Designing a minibinder against an MgsA C-terminal domain protein

The chemical problem at this site was to cover a nonpolar, partly aromatic surface while accommodating the acidic and basic side chains around it. The target was the MgsA AAA+ ATPase C-terminal domain-containing protein of Biomphalaria glabrata, possibly represented here by a single domain, and the binder was a helical protein of 73 residues.

Target sequence: MRGSDASAALYWMTRMLEGGENPLFIARRLVIFASEDIGLADPAALNLAVATHQACQFIGMPECNLNLAHCVIYLARAPKSTEVLQALQAARKCVQSHQGALPPVPLHLRNAPNKFLKNLGNDLL

Starting binder sequence: MSEEERRARRSRFEALFLRVFMAPGPDFSPDEIEEVLDAFDEFLEENPDASYEEAEAYLLEILERIRRRRRRR

All structures were predicted, and every effect on binding was judged from how a model scored the interface, without measurement.

Initially, the binder's first helix laid Phe17, Leu18 and Phe21 against target Trp12 and placed Met22 among target Ala9, Phe33, Val72, Leu75 and Ala76. A loop passed target Ala8 and led into a second helix, which met target Tyr11 and Arg15. Each design below mutated the binder and was compared with the reference, meaning the best design up to that point.

Design 1. Changing leucine 18 to methionine, in the first helix, gave a design that ranked far worse. Leucine had rested against target Trp12 and Arg29, whereas the methionine variant could not be placed reliably on the target. Both side chains are nonpolar, so the site probably depended on leucine's branched, less flexible shape.

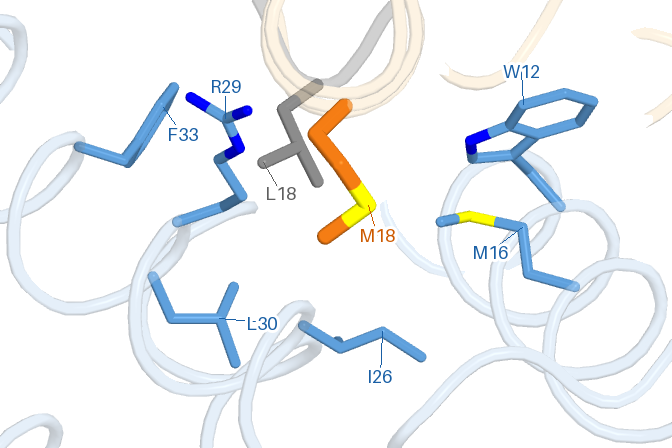
Leucine 18 to methionine near target Trp12, Met16 and Arg29, with the old side chain gray, the new one orange and target residues blue. These views use one predicted model apiece and draw its polar contacts as dashes; only those that persist from model to model count as bonds in the text.

Design 2. Leucine 37 to valine, in the second helix, was superior by the score and became the reference. Valine kept leucine's contacts with target Trp12 and Arg15. Binder Ile33 now also reached target Trp12, although binder Met22 lost touch with target Ala9, Val72 and Leu75. The smaller side chain may have let this helix settle more comfortably against the indole ring.

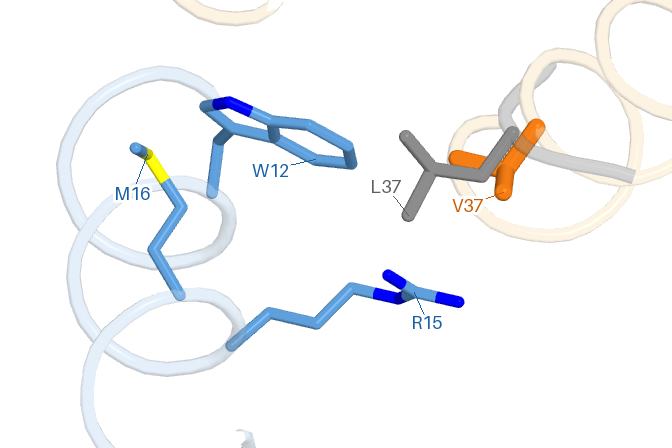
Leucine 37 to valine beside target Trp12, Arg15 and Met16.

Design 3. The modelled interaction became much weaker on mutation of alanine 15 to glutamate. This first-helix alanine had lain against target Arg29. An acid might seem a natural partner for arginine, but no dependable binding mode emerged, perhaps because a space suited to a methyl group could not take a long, charged side chain.

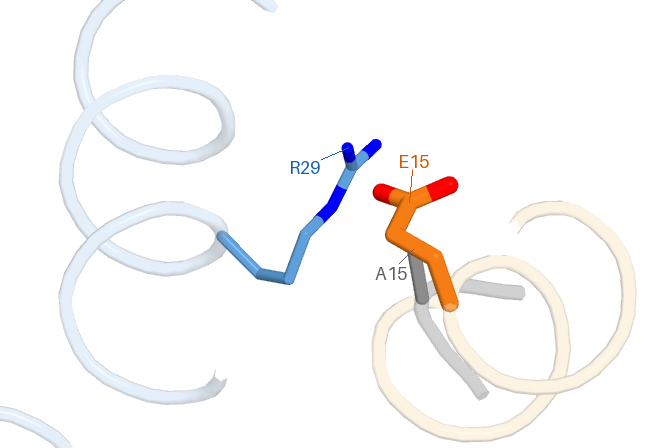
Alanine 15 to glutamate, overlaid on the earlier pose, with target Arg29.

Design 4. Leucine 18 to arginine was expected to reduce affinity severely. Leucine had been in contact with target Trp12, and without it the binder's placement became uncertain. Arginine can stack on aromatic rings, but here it probably brought both the wrong shape and a charge that was costly to bury.

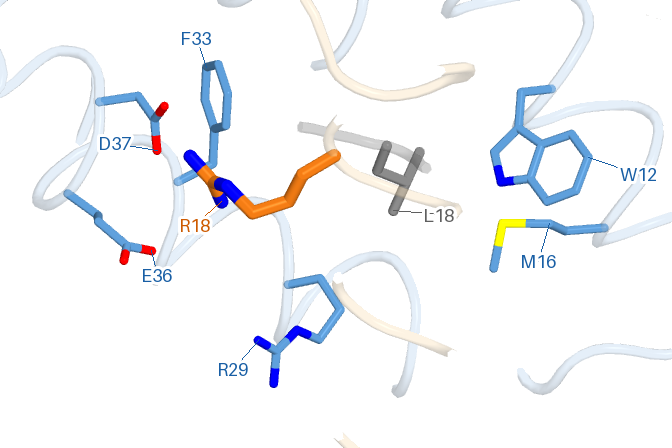
Leucine 18 to arginine, overlaid on the earlier pose, near target Trp12, Met16 and Arg29.

Design 5. With phenylalanine 28 to leucine, the design ranked about level with the reference and was not retained. Either side chain at this loop position only grazed target Ala8, so the ring apparently contributed little. Elsewhere, binder Asp27 gained contact with target Ser4 and lost a hydrogen bond to target Ser7, while binder Val37 left target Arg15.

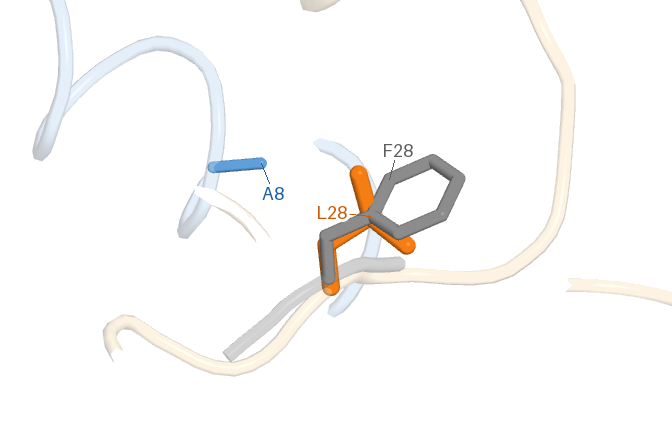
Phenylalanine 28 to leucine next to target Ala8.

Design 6. Aspartate 27 to asparagine proved far inferior by the score. From the loop, aspartate had hydrogen-bonded to target Ser7 and the backbone of target Ala8. Asparagine is almost the same size, yet the complex was no longer modelled with confidence. A carboxylate of this length may have been particularly suited to accepting hydrogen bonds near the start of a target helix.

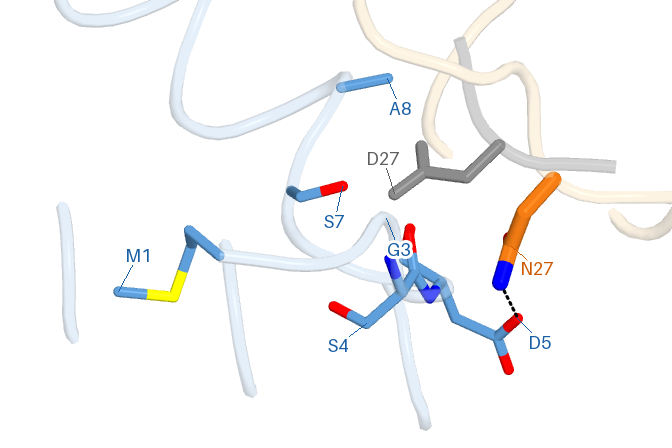
Aspartate 27 to asparagine near target Ser4, Asp5, Ser7 and Ala8.

Design 7. Mutating glutamate 34 to tyrosine made the modelled interaction far weaker. This second-helix glutamate had lain against target Tyr11 and Arg15, hydrogen-bonding to the former and forming a salt bridge with the latter. The variant had no well-defined position on the target. A bulky, neutral phenol presumably could not replace an acid that served both partners at once.

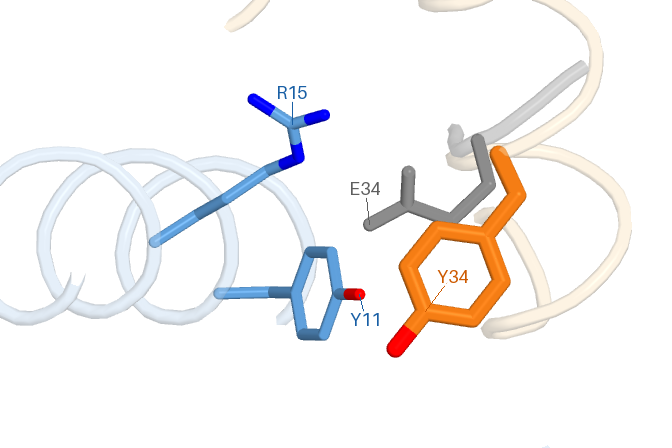
Glutamate 34 to tyrosine, overlaid on the earlier pose, with target Tyr11 and Arg15.

Design 8. Phenylalanine 17 to tyrosine, leucine 18 to phenylalanine, aspartate 27 to glutamate and glutamate 34 to aspartate together ranked far worse, leaving no credible complex. The first pair added a hydroxyl and a ring against target Trp12. The second pair kept their charges but altered their reach toward target Ser7 and Ala8, and target Tyr11 and Arg15, respectively. Conservative as each looked, any of them could have been responsible.

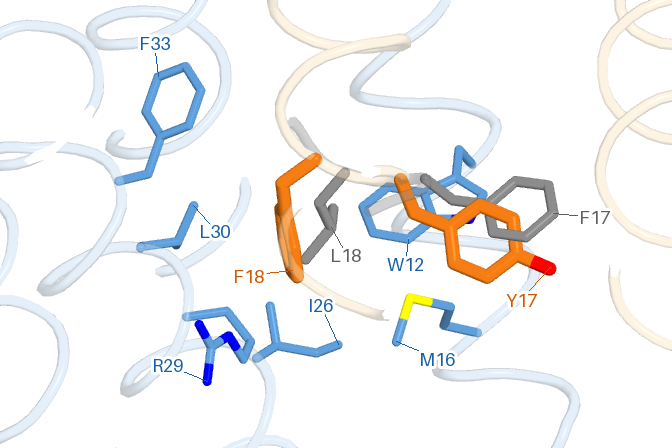
Leucine 18 to phenylalanine and phenylalanine 17 to tyrosine near target Trp12, Met16 and Arg29.

Design 9. A large reduction in affinity was expected from leucine 18 to asparagine. Asparagine branches much as leucine does, but it substituted a polar amide for the hydrocarbon facing target Trp12, and the prediction gave no trustworthy arrangement. Taken with the methionine result, this suggested that the position needed both leucine's shape and its nonpolar character.

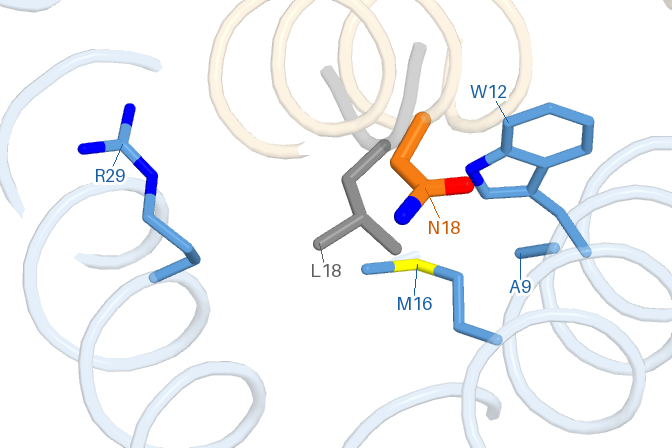
Leucine 18 to asparagine among target Ala9, Trp12, Met16 and Arg29.

Design 10. Methionine 22 to isoleucine was inferior by the score. Late in the first helix, methionine had reached target Leu30, Phe33 and Ala76. Isoleucine held the last two and added target Leu75, but lost target Leu30. Its shorter chain, branched close to the backbone, probably fitted this nonpolar pocket less well.

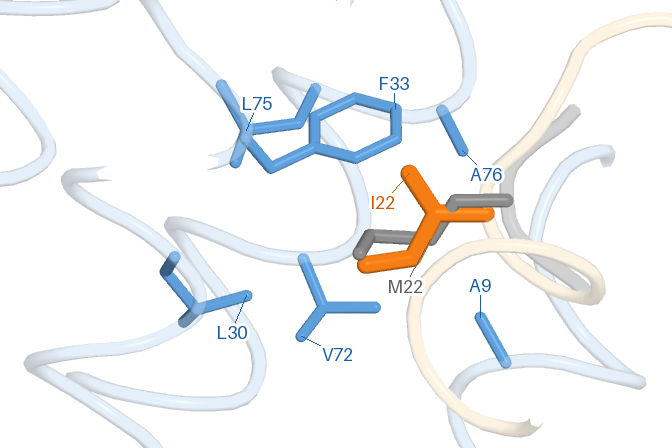
Methionine 22 to isoleucine among target Leu30, Phe33, Leu75 and Ala76.

Design 11. The design carrying methionine 22 to aspartate ranked far worse, and its docking was unresolved. Target Leu30, Phe33 and Ala76, which had surrounded the methionine, offered no side chain that could compensate a negative charge. Stripping water from a carboxylate there was likely to be expensive.

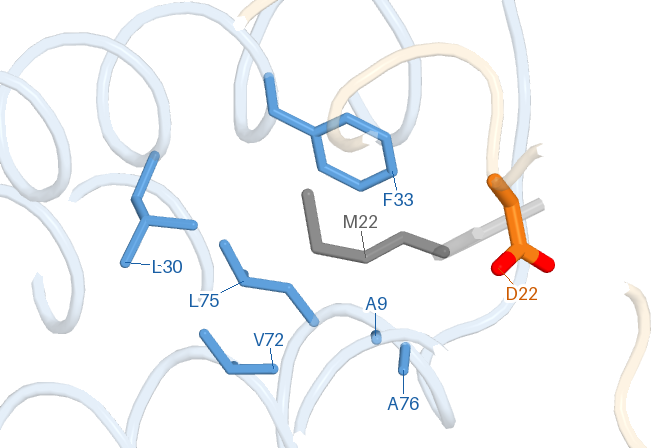
Methionine 22 to aspartate, overlaid on the earlier pose, near target Leu30, Phe33 and Ala76.

Design 12. Serine 29 to threonine, in the loop, weakened the modelled interaction. Neither residue touched the target consistently, so direct contacts did not explain the result. Binder Asp27 gained target Ser4 but lost its hydrogen bond to the target Ala8 backbone, and binder Glu3 lost its salt bridge with target Arg15. The added methyl group may have shifted the loop.

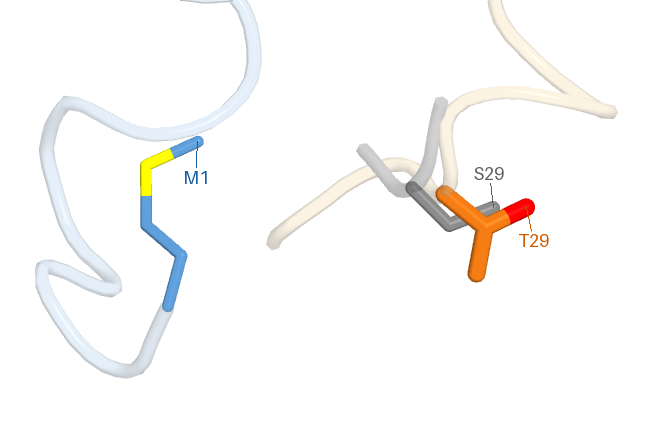
Serine 29 to threonine with target Met1.

Design 13. Methionine 22 to glutamine was expected to reduce affinity greatly. Glutamine is neutral and approaches methionine in length and flexibility, yet no convincing complex replaced the one in which methionine met target Leu30, Phe33 and Ala76. Reach alone was evidently insufficient, and the pocket appeared to require a nonpolar tip as well.

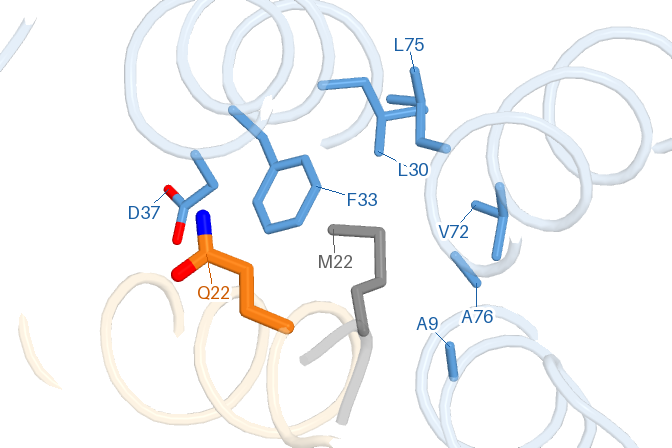
Methionine 22 to glutamine, overlaid on the earlier pose, near target Leu30, Phe33 and Ala76.

Design 14. Glutamate 14 to glycine was markedly inferior by the score. Glutamate had leaned on target Trp12 and Met16, and with glycine the binder had no secure placement. Those contacts need not have been the cause, since glycine also tends to destabilize helices and may have loosened the one carrying binder Phe17, Leu18 and Met22.

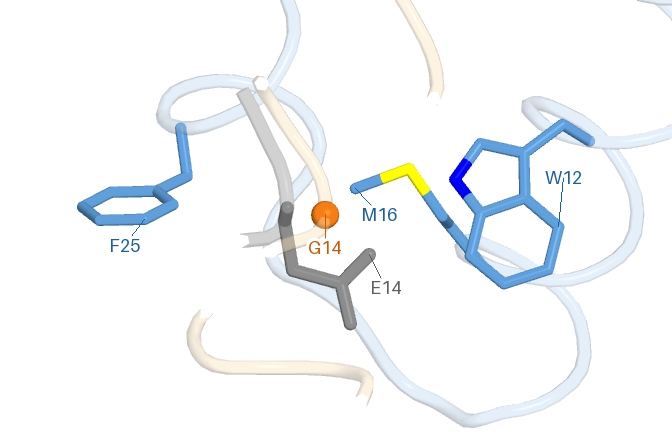
Glutamate 14 to glycine near target Trp12, Met16 and Phe25.

Design 15. The modelled interaction grew stronger with proline 26 to glycine, which joined Val37 in the new reference. Proline had made no lasting target contact, and glycine merely brushed target Ala8, so the benefit was probably indirect. A freer loop may have allowed binder Asp27 its new contact with target Ser4 and hydrogen bond to the target Asp5 backbone. Binder Met22 also regained target Val72, while binder Val37 lost target Arg15.

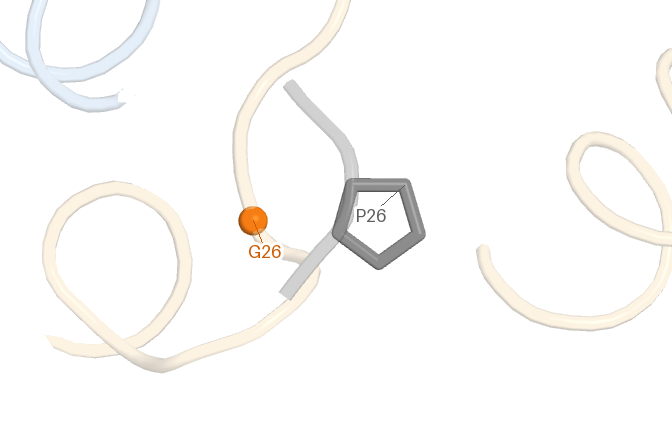
Proline 26 to glycine, with the old binder overlaid on the new pose and no target residue close enough to be drawn.

Design 16. Methionine 22 to isoleucine, now in the Gly26 background, ranked far worse. Isoleucine kept target Phe33 and Ala76 but traded target Leu30 and Val72 for target Ala9 and Leu75. Binder Asp27 also lost its hydrogen bonds to target Asp5 and Ser7. Target Leu30 had thus been lost in both backgrounds, supporting the inference that methionine's reach mattered.

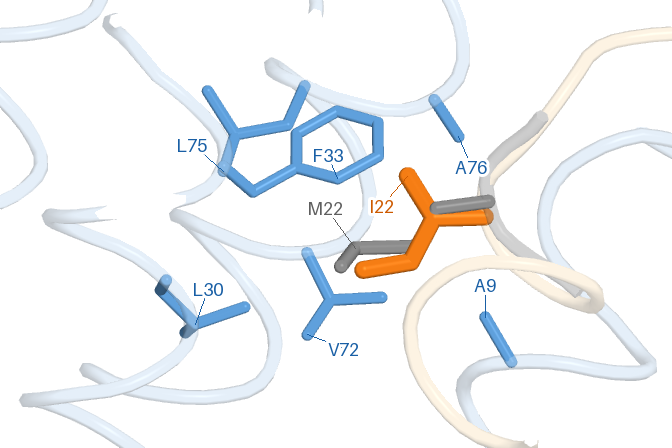
Methionine 22 to isoleucine among target Ala9, Leu30, Phe33, Val72, Leu75 and Ala76.

Design 17. Serine 11 to arginine, glutamate 14 to serine, arginine 19 to histidine and tyrosine 52 to glutamate were jointly expected to enhance affinity, and all entered the reference. Where serine had made no regular contact, binder Arg11 lay against target Phe25 and formed a salt bridge with target Glu21. Binder Ser14 kept a backbone hydrogen bond to target Trp12 and gave up glutamate's packing on target Trp12 and Met16, but removed a like charge near target Glu21. Binder His19 stayed against target Phe33, exchanging arginine's salt bridge with target Asp37 for packing on target Arg29 and a hydrogen bond to its backbone. Binder position 52, in the third helix, remained outside the interface. Binder Leu18 gained target Met13 and Met16, and binder Met22 gained target Leu75, while binder Asp27 lost target Ser4 and its hydrogen bond to target Asp5. Better charge matching around target Glu21 was a plausible cause, but no mutation was tested alone.

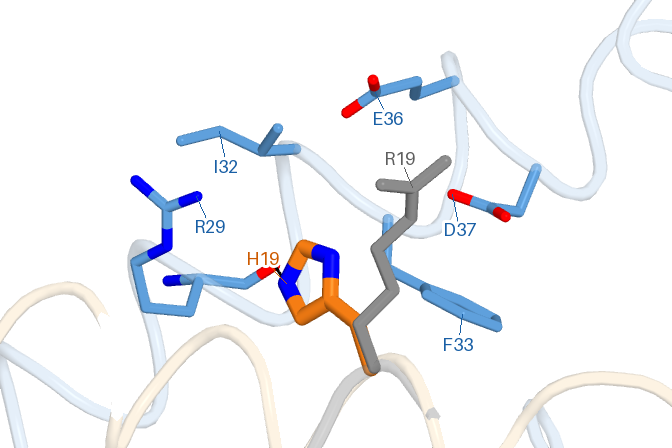
Arginine 19 to histidine near target Arg29, Phe33 and Asp37.

Design 18. Isoleucine 33 to valine left the score essentially unchanged and was not carried forward. On the second helix, valine still met target Ala8 and Tyr11 but fell short of target Trp12, while binder Asp27 gained contact with target Asp5. Isoleucine's extra carbon therefore seemed dispensable in this background.

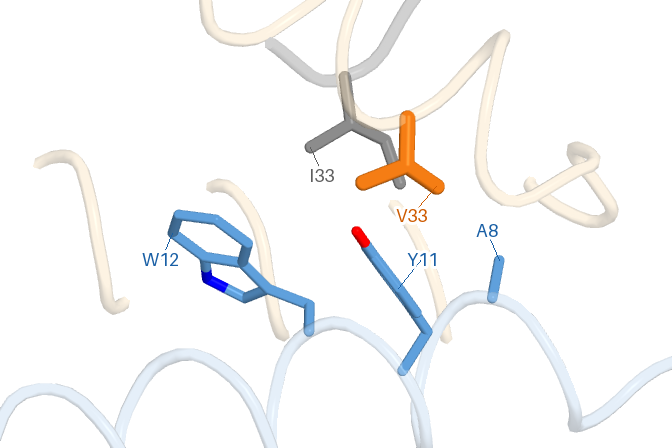
Isoleucine 33 to valine beside target Ala8, Tyr11 and Trp12.

Design 19. The combination of serine 14 to valine, histidine 19 to tyrosine, phenylalanine 28 to leucine and isoleucine 33 to valine ranked far worse and could not be docked with confidence. The last two had each been roughly neutral alone, which cast suspicion on the first two without proving the case. Valine, a modest helix former, may have disturbed the backbone that bonded to target Trp12, or tyrosine may have been too large for histidine's place against target Arg29 and Phe33.

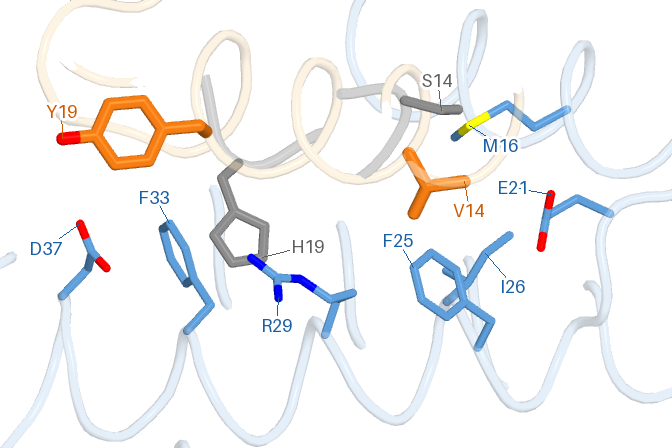
Histidine 19 to tyrosine and serine 14 to valine near target Met16, Glu21, Arg29 and Phe33.

The best overall was design 17, which ranked far better than the starting binder and had a confidently predicted interface. It carried Arg11, Ser14, His19, Gly26, Val37 and Glu52.

Final binder sequence: MSEEERRARRRRFSALFLHVFMAPGGDFSPDEIEEVVDAFDEFLEENPDASEEEAEAYLLEILERIRRRRRRR

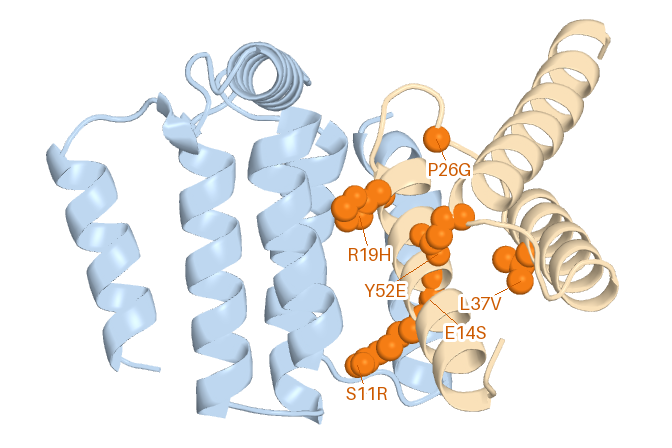
The final complex, with the target pale blue, the binder pale orange and side chains that differ from the start as orange spheres.

The predictions favored a closely fitted nonpolar core. Target Trp12 was covered by binder Phe17, Leu18, Phe21, Ile33 and Val37, with leucine preferred over every alternative tried at position 18 and valine over leucine at 37. The pocket of target Leu30, Phe33, Val72, Leu75 and Ala76 called for the long, unbranched, nonpolar side chain of binder Met22. Around this core, the predictions favored a small binder residue at 15, against target Arg29, and glutamate at 34, paired with target Tyr11 and Arg15. Binder Arg11, Ser14 and His19 suited the surface from target Glu21 to Phe33, although they were supported only as a group with Glu52. The binder loop did best with Gly26, Ser29 and Asp27, even though the aspartate was not among the final model's firm contacts, while binder positions 28 and 33 each tolerated a smaller nonpolar residue. The changes to avoid were polar or charged groups at binder positions 18 and 22, isoleucine at 22, a long acid at 15, glycine at 14, and loss of the acid at 27 or 34.